# Notebook: a minibinder against a DUF5666 domain-containing protein

The target is a DUF5666 domain-containing protein from Opitutaceae, and the binder is a 67-residue minibinder.

Target sequence: MLRVVRLWVGGFLAVSAVGGLWAQAQPIPEVEAGPLPAFYQRATVATAKTSIYIGNVKLTTEPFIRNGEVYSTRYVAKVFPLFFMSESGRISITITDDDLRRLAAGERVQFNGEGFDTSEEPRRIEGHADPADERSGKIKVRVWVSKNIELIFNTTYRFDG

Starting binder sequence: DEEDEDGDDTPDNIRVRHKGKIYSGKNLLKNQKIFKKVVLSDFPDFKNYERLKIELTKLLKEIKAKQ

Predicted starting complex, target first:
């Protein structure tokens, strides 16, 4: 049922656009030059699956929410067929404002982060993002799942805030 | 995606370090005892779960049979 507001508001006539002063009346360029587009506040990462010689790991995350220059989320890693090695927890990835501007310019950006399982054991995370456009691209993520074992995930991201 | 210049992209995306050496891909397959040893060392809770030792052995046999 599309009883939408646009039926009534669209007929409005605020006639008055006479003014050669608009170039002077808009002194807020500093805010526009500083803040990044709002869509950078949330990122979705496609479920990643990687082969681990003896099986695979499926990594699923909730959307990443940015607070400051840190993207945070929760994850679930399911290890097939070694289901008892499956884990869940939280991930934090640091991507600076300059990193995001470089991504928007089409440049590869390297990032670092940490993951914490339910016992709060830290896992080192390193990776890079290869932009396909302003809002999406590919990522390769290296995760140290233990002192001597690391996994590599290849997946995609999209900013959708 | 195109490969990185570092050459750390392997078909088997798991890398295992043991005594200063990195094992991945076919080298890891040829060194199953090292893989098992590192897993048991890095995941000490496995000592509390005899089942895990059995499952690792079983899975390695299954994967090898498919190779």
């Amino acid at each position: 049922m599309l009883r939408v507001v646009r039926l009534w508001v669209g007929g409005f006539l605020a006639v008055s656009a006479v003014g050669g002063l608009w170039a002077q009346a808009q002194p807020i360029p500093e805010v526009e030059a500083g803040p990044l587009p709002a869509f950078y506040q949330r990122a979705t990462v496609a479920t990643a699956k990687t082969s681990i010689y003896i099986g695979n790991v499926k990594l699923t995350t909730e959307p990443f929410i940015r607070n400051g220059e840190v993207y945070s989320t929760r994850y679930v890693a399911k290890v097939f067929p070694l289901f008892f090695m499956s884990e869940s927890g939280r991930i934090s990835i640091t991507i600076t404002d300059d990193d995001l501007r470089r991504l928007a310019a089409g440049e590869r950006v390297q990032f670092n982060g940490e993951g914490f399982d339910t016992s709060e054991e830290p896992r080192r995370i390193e990776g890079h993002a290869d932009p396909a456009d302003e809002r999406s691209g590919k990522i390769k993520v290296r995760v140290w799942v233990s002192k001597n074992i690391e996994l590599i995930f290849n997946t995609t991201y999209r900013f959708d805030g | 995606d195109e490969e990185d210049e570092d050459g750390d992209d392997t078909p088997d995306n798991i890398r295992v370090r043991h005594k200063g050496k990195i094992y991945s891909g076919k080298n890891l397959l040829k060194n199953q005892k090292i893989f098992k040893k590192v897993v048991l060392s890095d995941f000490p809770d496995f000592k509390n779960y005899e089942r895990l030792k059995i499952e690792l052995t079983k899975l390695l046999k299954e994967i090898k049979a498919k190779q």

Every structure and every binding effect described here was computed; none was measured.

## Trial 1: D1A and R15Q

With D1A and R15Q together, binding was predicted to weaken. The starting design therefore remained the running best.

D1, in a loop at the binder's start, had no steady contact with the target, and neither did A1. R15 sits in the binder's first strand, where it formed a salt bridge with target E150, packed on target E150 and I152, and lay close to the like-charged target R142. Q15 kept the backbone-to-backbone H-bond with E150 and some packing there, but lost the salt bridge and the contact with I152. The likely reason is that neutral, polar glutamine replaced neither the charge pairing nor the cover over I152, though D1A was not tested separately.

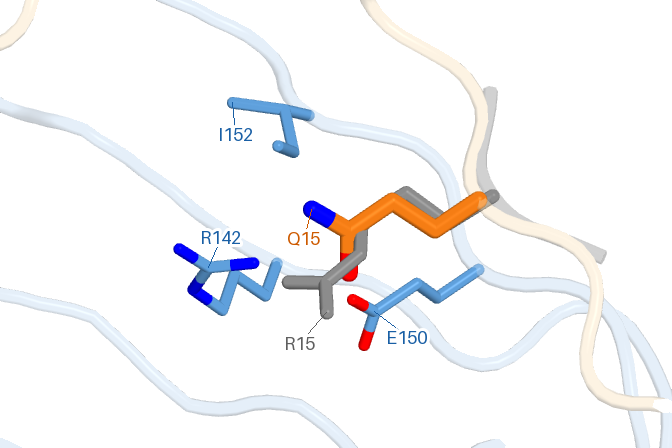
R15Q in close-up, with the old side chain in gray, the new one in orange and target residues R142, E150 and I152 in blue. Each close-up shows one of several predicted models, with close polar atoms joined by dashes; only those that persist from model to model count as bonds in the text.

## Trial 2: D12W

If you made the D12W replacement in this binder, predicted binding to the target stayed about where it was. The starting design was kept.

D12 lies in the loop before the binder's first strand and had no steady contact with the target. W12 packed on target I52 and Y53, and elsewhere binder V38 gained packing on target N148. A large aromatic side chain suits a greasy, aromatic patch, so the new contacts make chemical sense. They do not explain why the prediction failed to move.

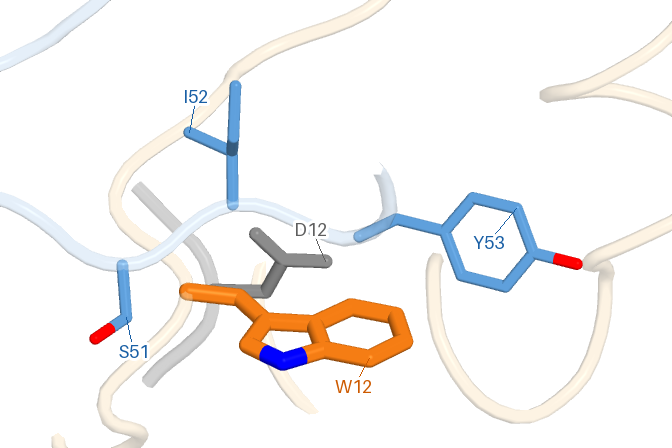
D12W in close-up, with target residues S51, I52 and Y53.

## Trial 3: R15L and F35M

In comparison to the running best, the binder carrying R15L and F35M showed essentially no predicted change in affinity for the target. The starting design stayed in place.

L15 gave up R15's salt bridge with target E150, but kept the strand's backbone H-bond and the packing on target E150 and I152. On the binder's second helix, F35 had packed on target Y53 and I54, while M35 had no steady contact. The binder also shifted in its modelled pose, with T10's backbone gaining an H-bond to target N154 and D12 reaching target T50 and the backbone of N154. Leucine's greasy side chain, still covering I152, may have offset part of the lost charge pairing, but the two replacements cannot be separated.

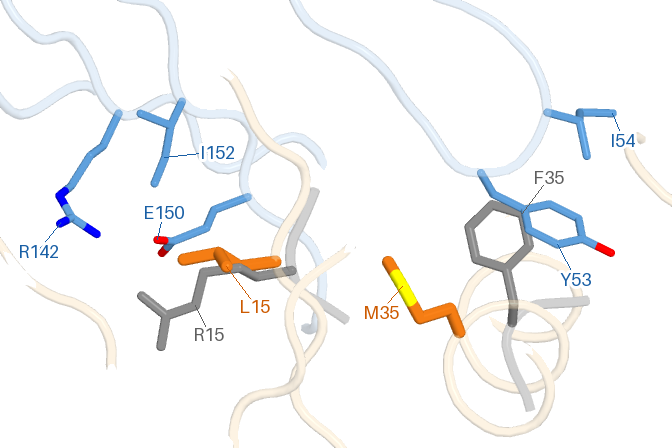
R15L and F35M in close-up, with target residues Y53, I54, R142, E150 and I152.

## Trial 4: I14G

The binder with I14G was predicted to underperform the running best, so the starting design was retained.

I14 sits in the binder's first strand, where it packed on target I52, I149 and L151, a cluster of aliphatic side chains. For G14, the modelling gave no placement reliable enough to read contacts from. Glycine has no side chain to fill that greasy site, and it also makes a strand more flexible; either could account for the predicted loss.

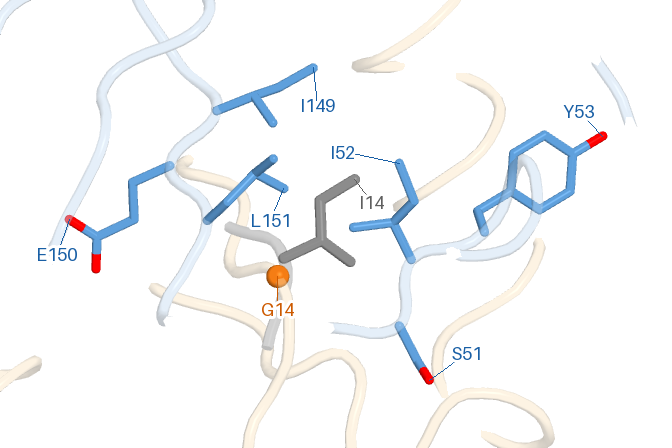
I14G in close-up, with target residues S51, I52, Y53, I149, E150 and L151.

## Trial 5: N13L and D42F

The predicted affinity of the N13L and D42F variant for the target decreased greatly. The starting design remained the running best.

N13, in the loop leading into the first strand, had H-bonded to target T50 and packed on target I152, with a backbone-to-backbone H-bond to I152 as well. D42, at the end of the second helix, had H-bonded to target S146 and N148, including the backbone of N148. Neither new side chain could be placed with confidence. Leucine and phenylalanine cannot make side-chain H-bonds, so polar partners on the target were probably left unsatisfied. Which replacement did more harm is unknown.

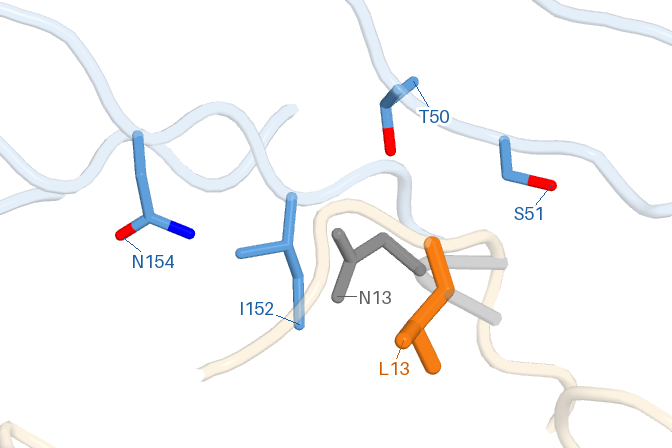
N13L in close-up, with target residues T50, S51, I152 and N154.

## Trial 6: D9N and N13R

With D9N and N13R, predicted binding held about steady, and the starting design was carried on.

D9 is a loop residue that had no steady contact with the target, and N9 had none either. R13 kept the backbone-to-backbone H-bond with target I152, and its own backbone H-bonded to target T50, in place of the contact N13 had made. It no longer packed on I152. The pose shifted, and binder F46 lost its packing on target F84. The backbone links at position 13 survived the change to a longer, charged side chain, which may be why the swap was tolerated.

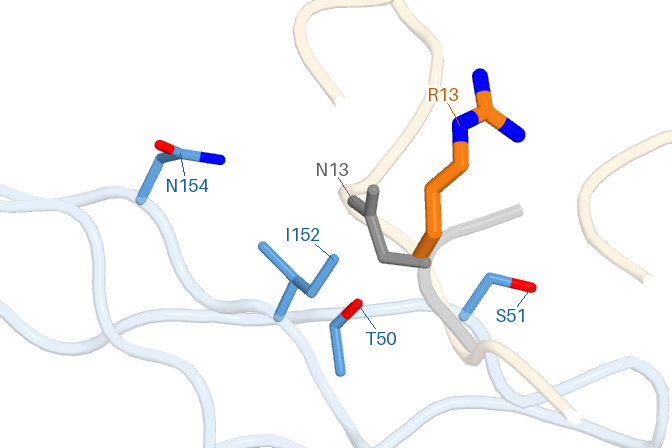
N13R in close-up, with target residues T50, S51, I152 and N154.

## Trial 7: I14D and F43I

If you made I14D and F43I in this binder, predicted binding to the target went down sharply. The starting design was kept.

I14 had packed among target I52, I149 and L151. F43, in the loop after the second helix, had packed on target M85 and S146. Neither replacement had a reliable modelled placement. A charged aspartate is poorly suited to an aliphatic pocket, which probably contributed. F43I may have added to the loss, and this pair cannot show how much.

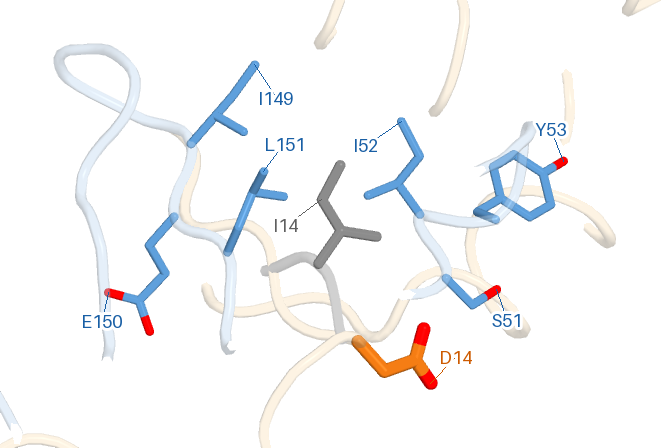
I14D in close-up, the variant laid onto the earlier design's pose, with target residues S51, I52, Y53, I149, E150 and L151.

## Trial 8: L28Q and F46L

In comparison to the running best, the binder carrying L28Q and F46L showed about the same predicted affinity for the target. The starting design was not replaced.

L28, on the second helix, had no steady contact with the target, and Q28 made none. F46, in the loop before the third helix, packed on target F84 and M85, and L46 did the same. The pose shifted, adding an H-bond from T10's backbone to target N154 and packing of D12 on target T50 and of V39 on target I149. Leucine is smaller than phenylalanine but still greasy, which seems to have been enough to hold this patch.

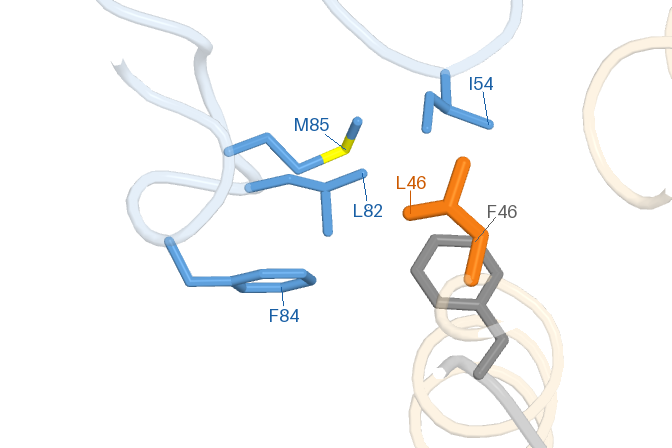
F46L in close-up, the old binder laid onto the new pose, with target residues I54, L82, F84 and M85.

## Trial 9: D4E and D8N

The binder with D4E and D8N was predicted to match the running best, or nearly so. The starting design went forward.

D4, on the short first helix, had formed a salt bridge with target K140 and packed against it. E4 carries the same charge on a longer side chain, yet it made no steady contact. D8, in the following loop, touched nothing on the target steadily, and nor did N8. Losing the D4 salt bridge with so little predicted effect suggests that this contact, near the binder's start, contributed little.

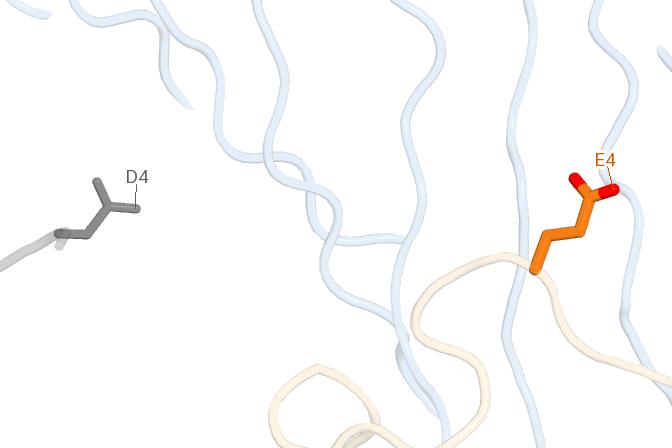
D4E in close-up, the old binder laid onto the new pose, with no target residue close enough to be drawn.

## Trial 10: L59Q

The L59Q variant's predicted affinity for the target was roughly maintained, leaving the starting design as the running best.

L59, on the third helix, had packed on target P81. After a shift in pose, Q59 packed on target Y53 and I54 instead. Around it, G25's backbone gained an H-bond to target Y53, L56 packed on target I54, and V38 packed on target N148. Swapping a greasy side chain for a polar one might have been expected to cost affinity; the new contacts may have compensated.

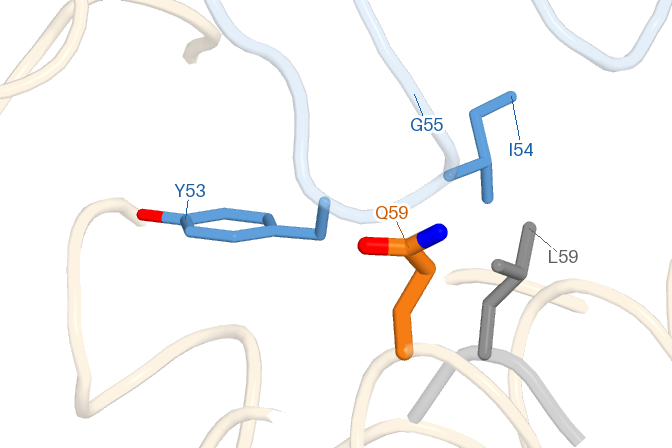
L59Q in close-up, the old binder laid onto the new pose, with target residues Y53, I54 and G55.

## Trial 11: F35L and D42L

With F35L and D42L, binding was predicted to weaken severely. The starting design stayed the running best.

F35 had packed on target Y53 and I54, and D42 had H-bonded to target S146 and N148. Neither leucine had a trustworthy placement. L42 cannot make the side-chain H-bonds that D42 made, which is a plausible cause. F35L took away an aromatic ring at the same time, so the loss cannot be assigned to one position.

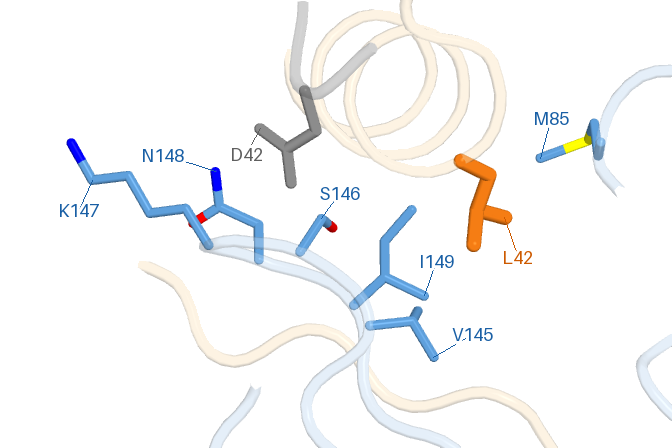
D42L in close-up, the variant laid onto the earlier design's pose, with target residues M85, V145, S146, K147, N148 and I149.

## Trial 12: Q32F

If you made Q32F in this binder, predicted binding to the target went up by a wide margin. This variant became the new running best, so F32 was carried forward.

Q32, on the second helix, had packed on target Y53. In a shifted pose, F32 packed on target I54, while on the third helix R51 gained packing on target F84 and L52 on target M85. A large, greasy aromatic side chain suits the target's Y53 and I54 better than polar glutamine does. As the only replacement here, Q32F accounts for the whole predicted gain, the shift in pose included.

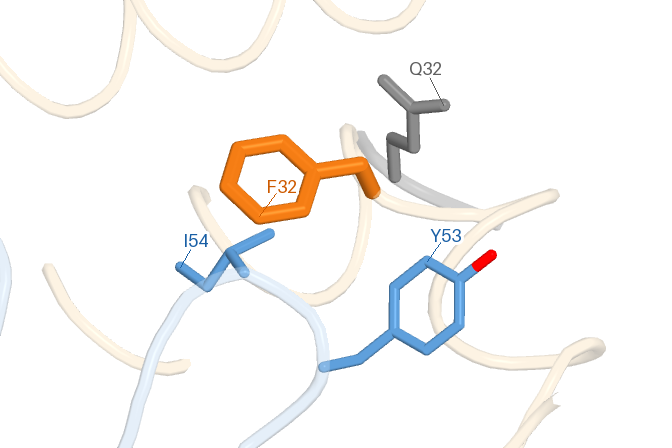
Q32F in close-up, with target residues Y53 and I54.

## Trial 13: L29I

In comparison to the running best, the binder carrying L29I showed no clear predicted change in affinity for the target. The Q32F design was kept.

L29 sits on the second helix and packed on target Y53; I29 did too. Elsewhere, N13 gained an H-bond to the backbone of target S51. Leucine and isoleucine are equally greasy and the same size, which fits the steady result.

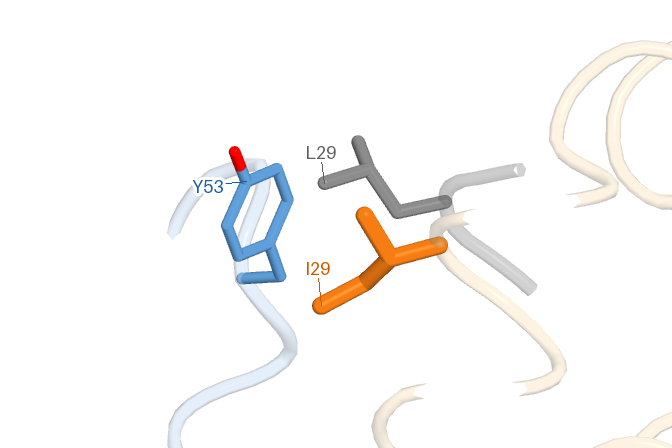
L29I in close-up, with target residue Y53.

## Trial 14: V39I and R51K

The binder with V39I and R51K was predicted to do about as well as the running best. The Q32F design remained in place.

V39, on the second helix, only grazed target I149; I39 grazed both I149 and target M85. On the third helix, R51 and K51 each packed on target F84. Both replacements were conservative, one aliphatic for another and one positive charge for another, and that probably explains the small effect.

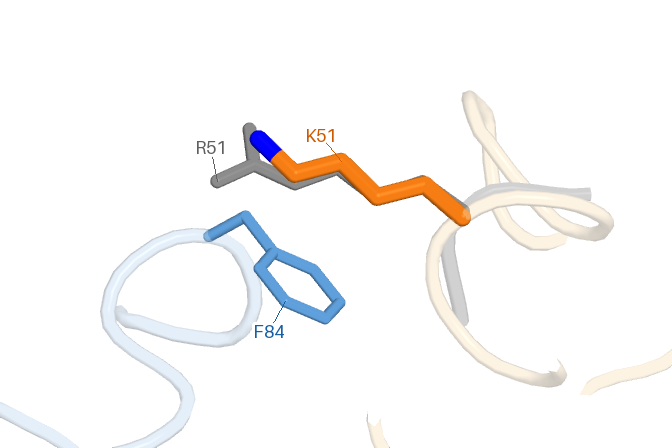
R51K in close-up, with target residue F84.

## Trial 15: N13R and I14V

The predicted affinity of the N13R and I14V variant for the target increased plainly. It became the new running best, carrying R13 and V14 forward along with F32.

N13 had H-bonded to target T50, packed on it, and paired backbone to backbone with target I152. R13 packed on target S51 and Y53, with its backbone H-bonded to T50. V14 still packed on target I52 and L151, swapped I149 for Y53, and gained a backbone-to-backbone H-bond with S51. Nearby, D8 formed a salt bridge with target R108, while T10 packed on target I152 and its backbone H-bonded to target K140. L29 lost its packing on Y53. The longer arginine probably reached more of the target, and valine stayed greasy enough for its site, but the gain belongs to the pair.

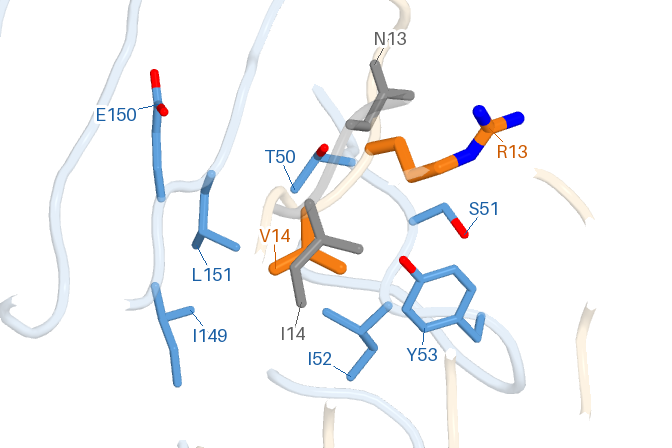
I14V and N13R in close-up, with target residues T50, S51, I52, Y53, I149, E150 and L151.

## Trial 16: E50D

With E50D, predicted binding held about steady, and the trial 15 design was retained.

E50, on the third helix, had no steady contact with the target, and D50 had none. R13 gained a backbone-to-backbone H-bond with target I152. Keeping the same charge at a position away from the target would be expected to matter little.

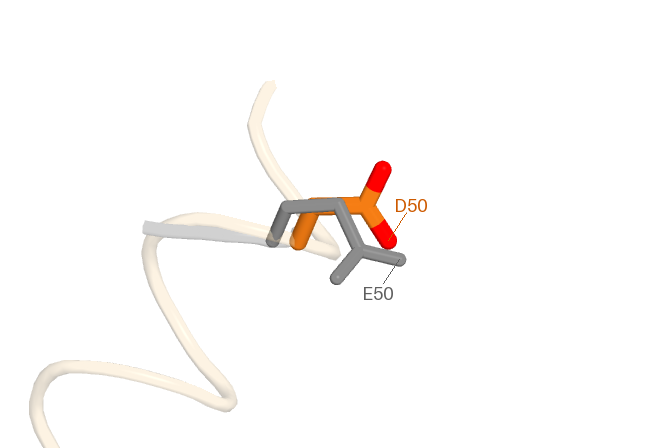
E50D in close-up, with no target residue close enough to be drawn.

## Trial 17: G7S

If you made G7S in this binder, predicted binding to the target stayed nearly put. The trial 15 design was still the running best.

G7, in the loop after the first helix, made only a glancing contact with target K140. S7 grazed K140 and target R142. Serine is small, and contacts this light probably carry little weight.

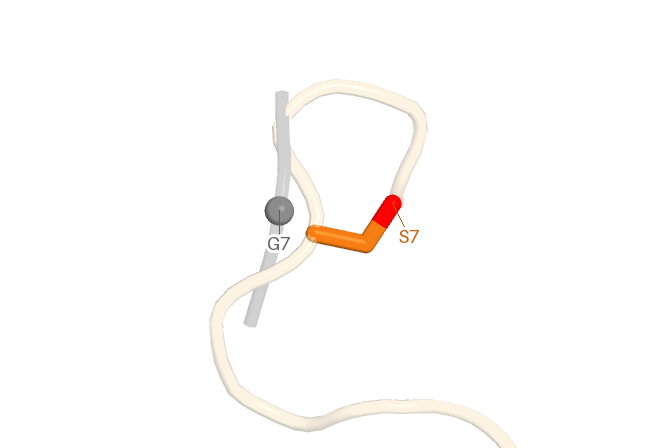
G7S in close-up, with no target residue close enough to be drawn.

## Trial 18: V39F and S41K

In comparison to the running best, the binder carrying V39F and S41K showed a predicted loss of affinity for the target. The trial 15 design was kept.

V39 had packed on target I149; F39 packed on I149 and target M85. S41, also on the second helix, had no steady contact, while K41 just reached target N148. R13 gained a backbone-to-backbone H-bond with target I152 but lost its packing on target S51, and F35 lost its packing on target I52. Phenylalanine is much bulkier than valine and may have disturbed the neighboring packing, though S41K could also have contributed.

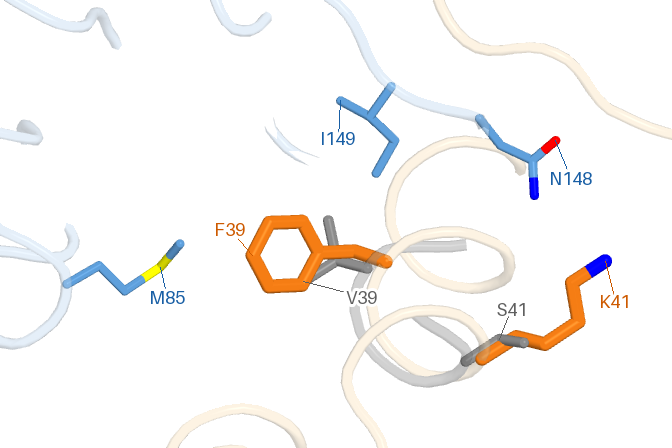
V39F and S41K in close-up, with target residues M85, N148 and I149.

## The overall best

The best design overall was the trial 15 binder, which differs from the start by Q32F, N13R and I14V. It was predicted to bind far better than the starting design, with a confidently modelled interface.

Final binder sequence: DEEDEDGDDTPDRVRVRHKGKIYSGKNLLKNFKIFKKVVLSDFPDFKNYERLKIELTKLLKEIKAKQ

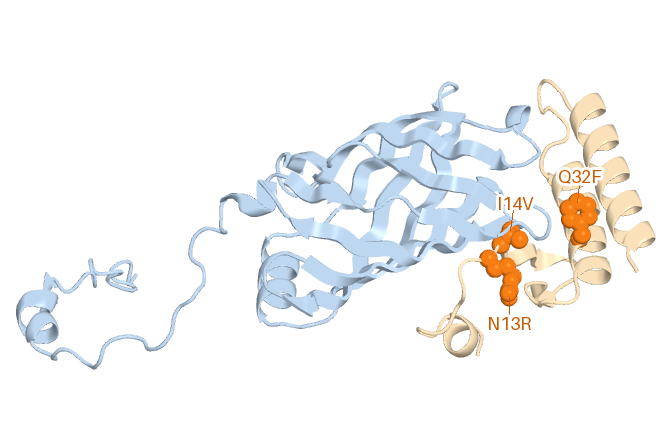
The whole final complex, with the target in pale blue, the binder in pale orange and the side chains that differ from the start as orange spheres.

## What this target wants from a binder

The predictions favor a greasy, partly aromatic face on the binder's second helix, set against target Y53 and I54. Position 32 is the clearest case: phenylalanine there was far better than glutamine, and it was tested alone. F35 packs on the same region, but its value is less certain, because it was only ever replaced together with another residue.

In the first strand, position 14 favors a mid-sized aliphatic side chain facing target I52 and L151. Glycine alone was predicted to weaken binding, and aspartate was part of a pair that did far worse. Valine worked well alongside R13. Position 13 accepts arginine, which was neutral in one pair and part of a gain in another; leucine appeared only in a pair that failed badly. At position 15, arginine can pair with target E150. Leucine was tolerated in one pair, while glutamine was in a pair that lost ground.

At position 42, the predictions favor keeping aspartate, which H-bonds to target S146 and N148. Both greasy replacements there came in pairs with large predicted losses, so the warning is strong but not isolated. Near target F84 and M85, either phenylalanine or leucine seems to serve at position 46, and either arginine or lysine at position 51. Position 39 appears to suit valine or isoleucine better than phenylalanine, with S41K leaving some doubt.

Things to avoid are a charge or a missing side chain at position 14, and greasy side chains where the target offers H-bonding partners. An added contact is no guarantee either: D12W gained packing with no predicted benefit.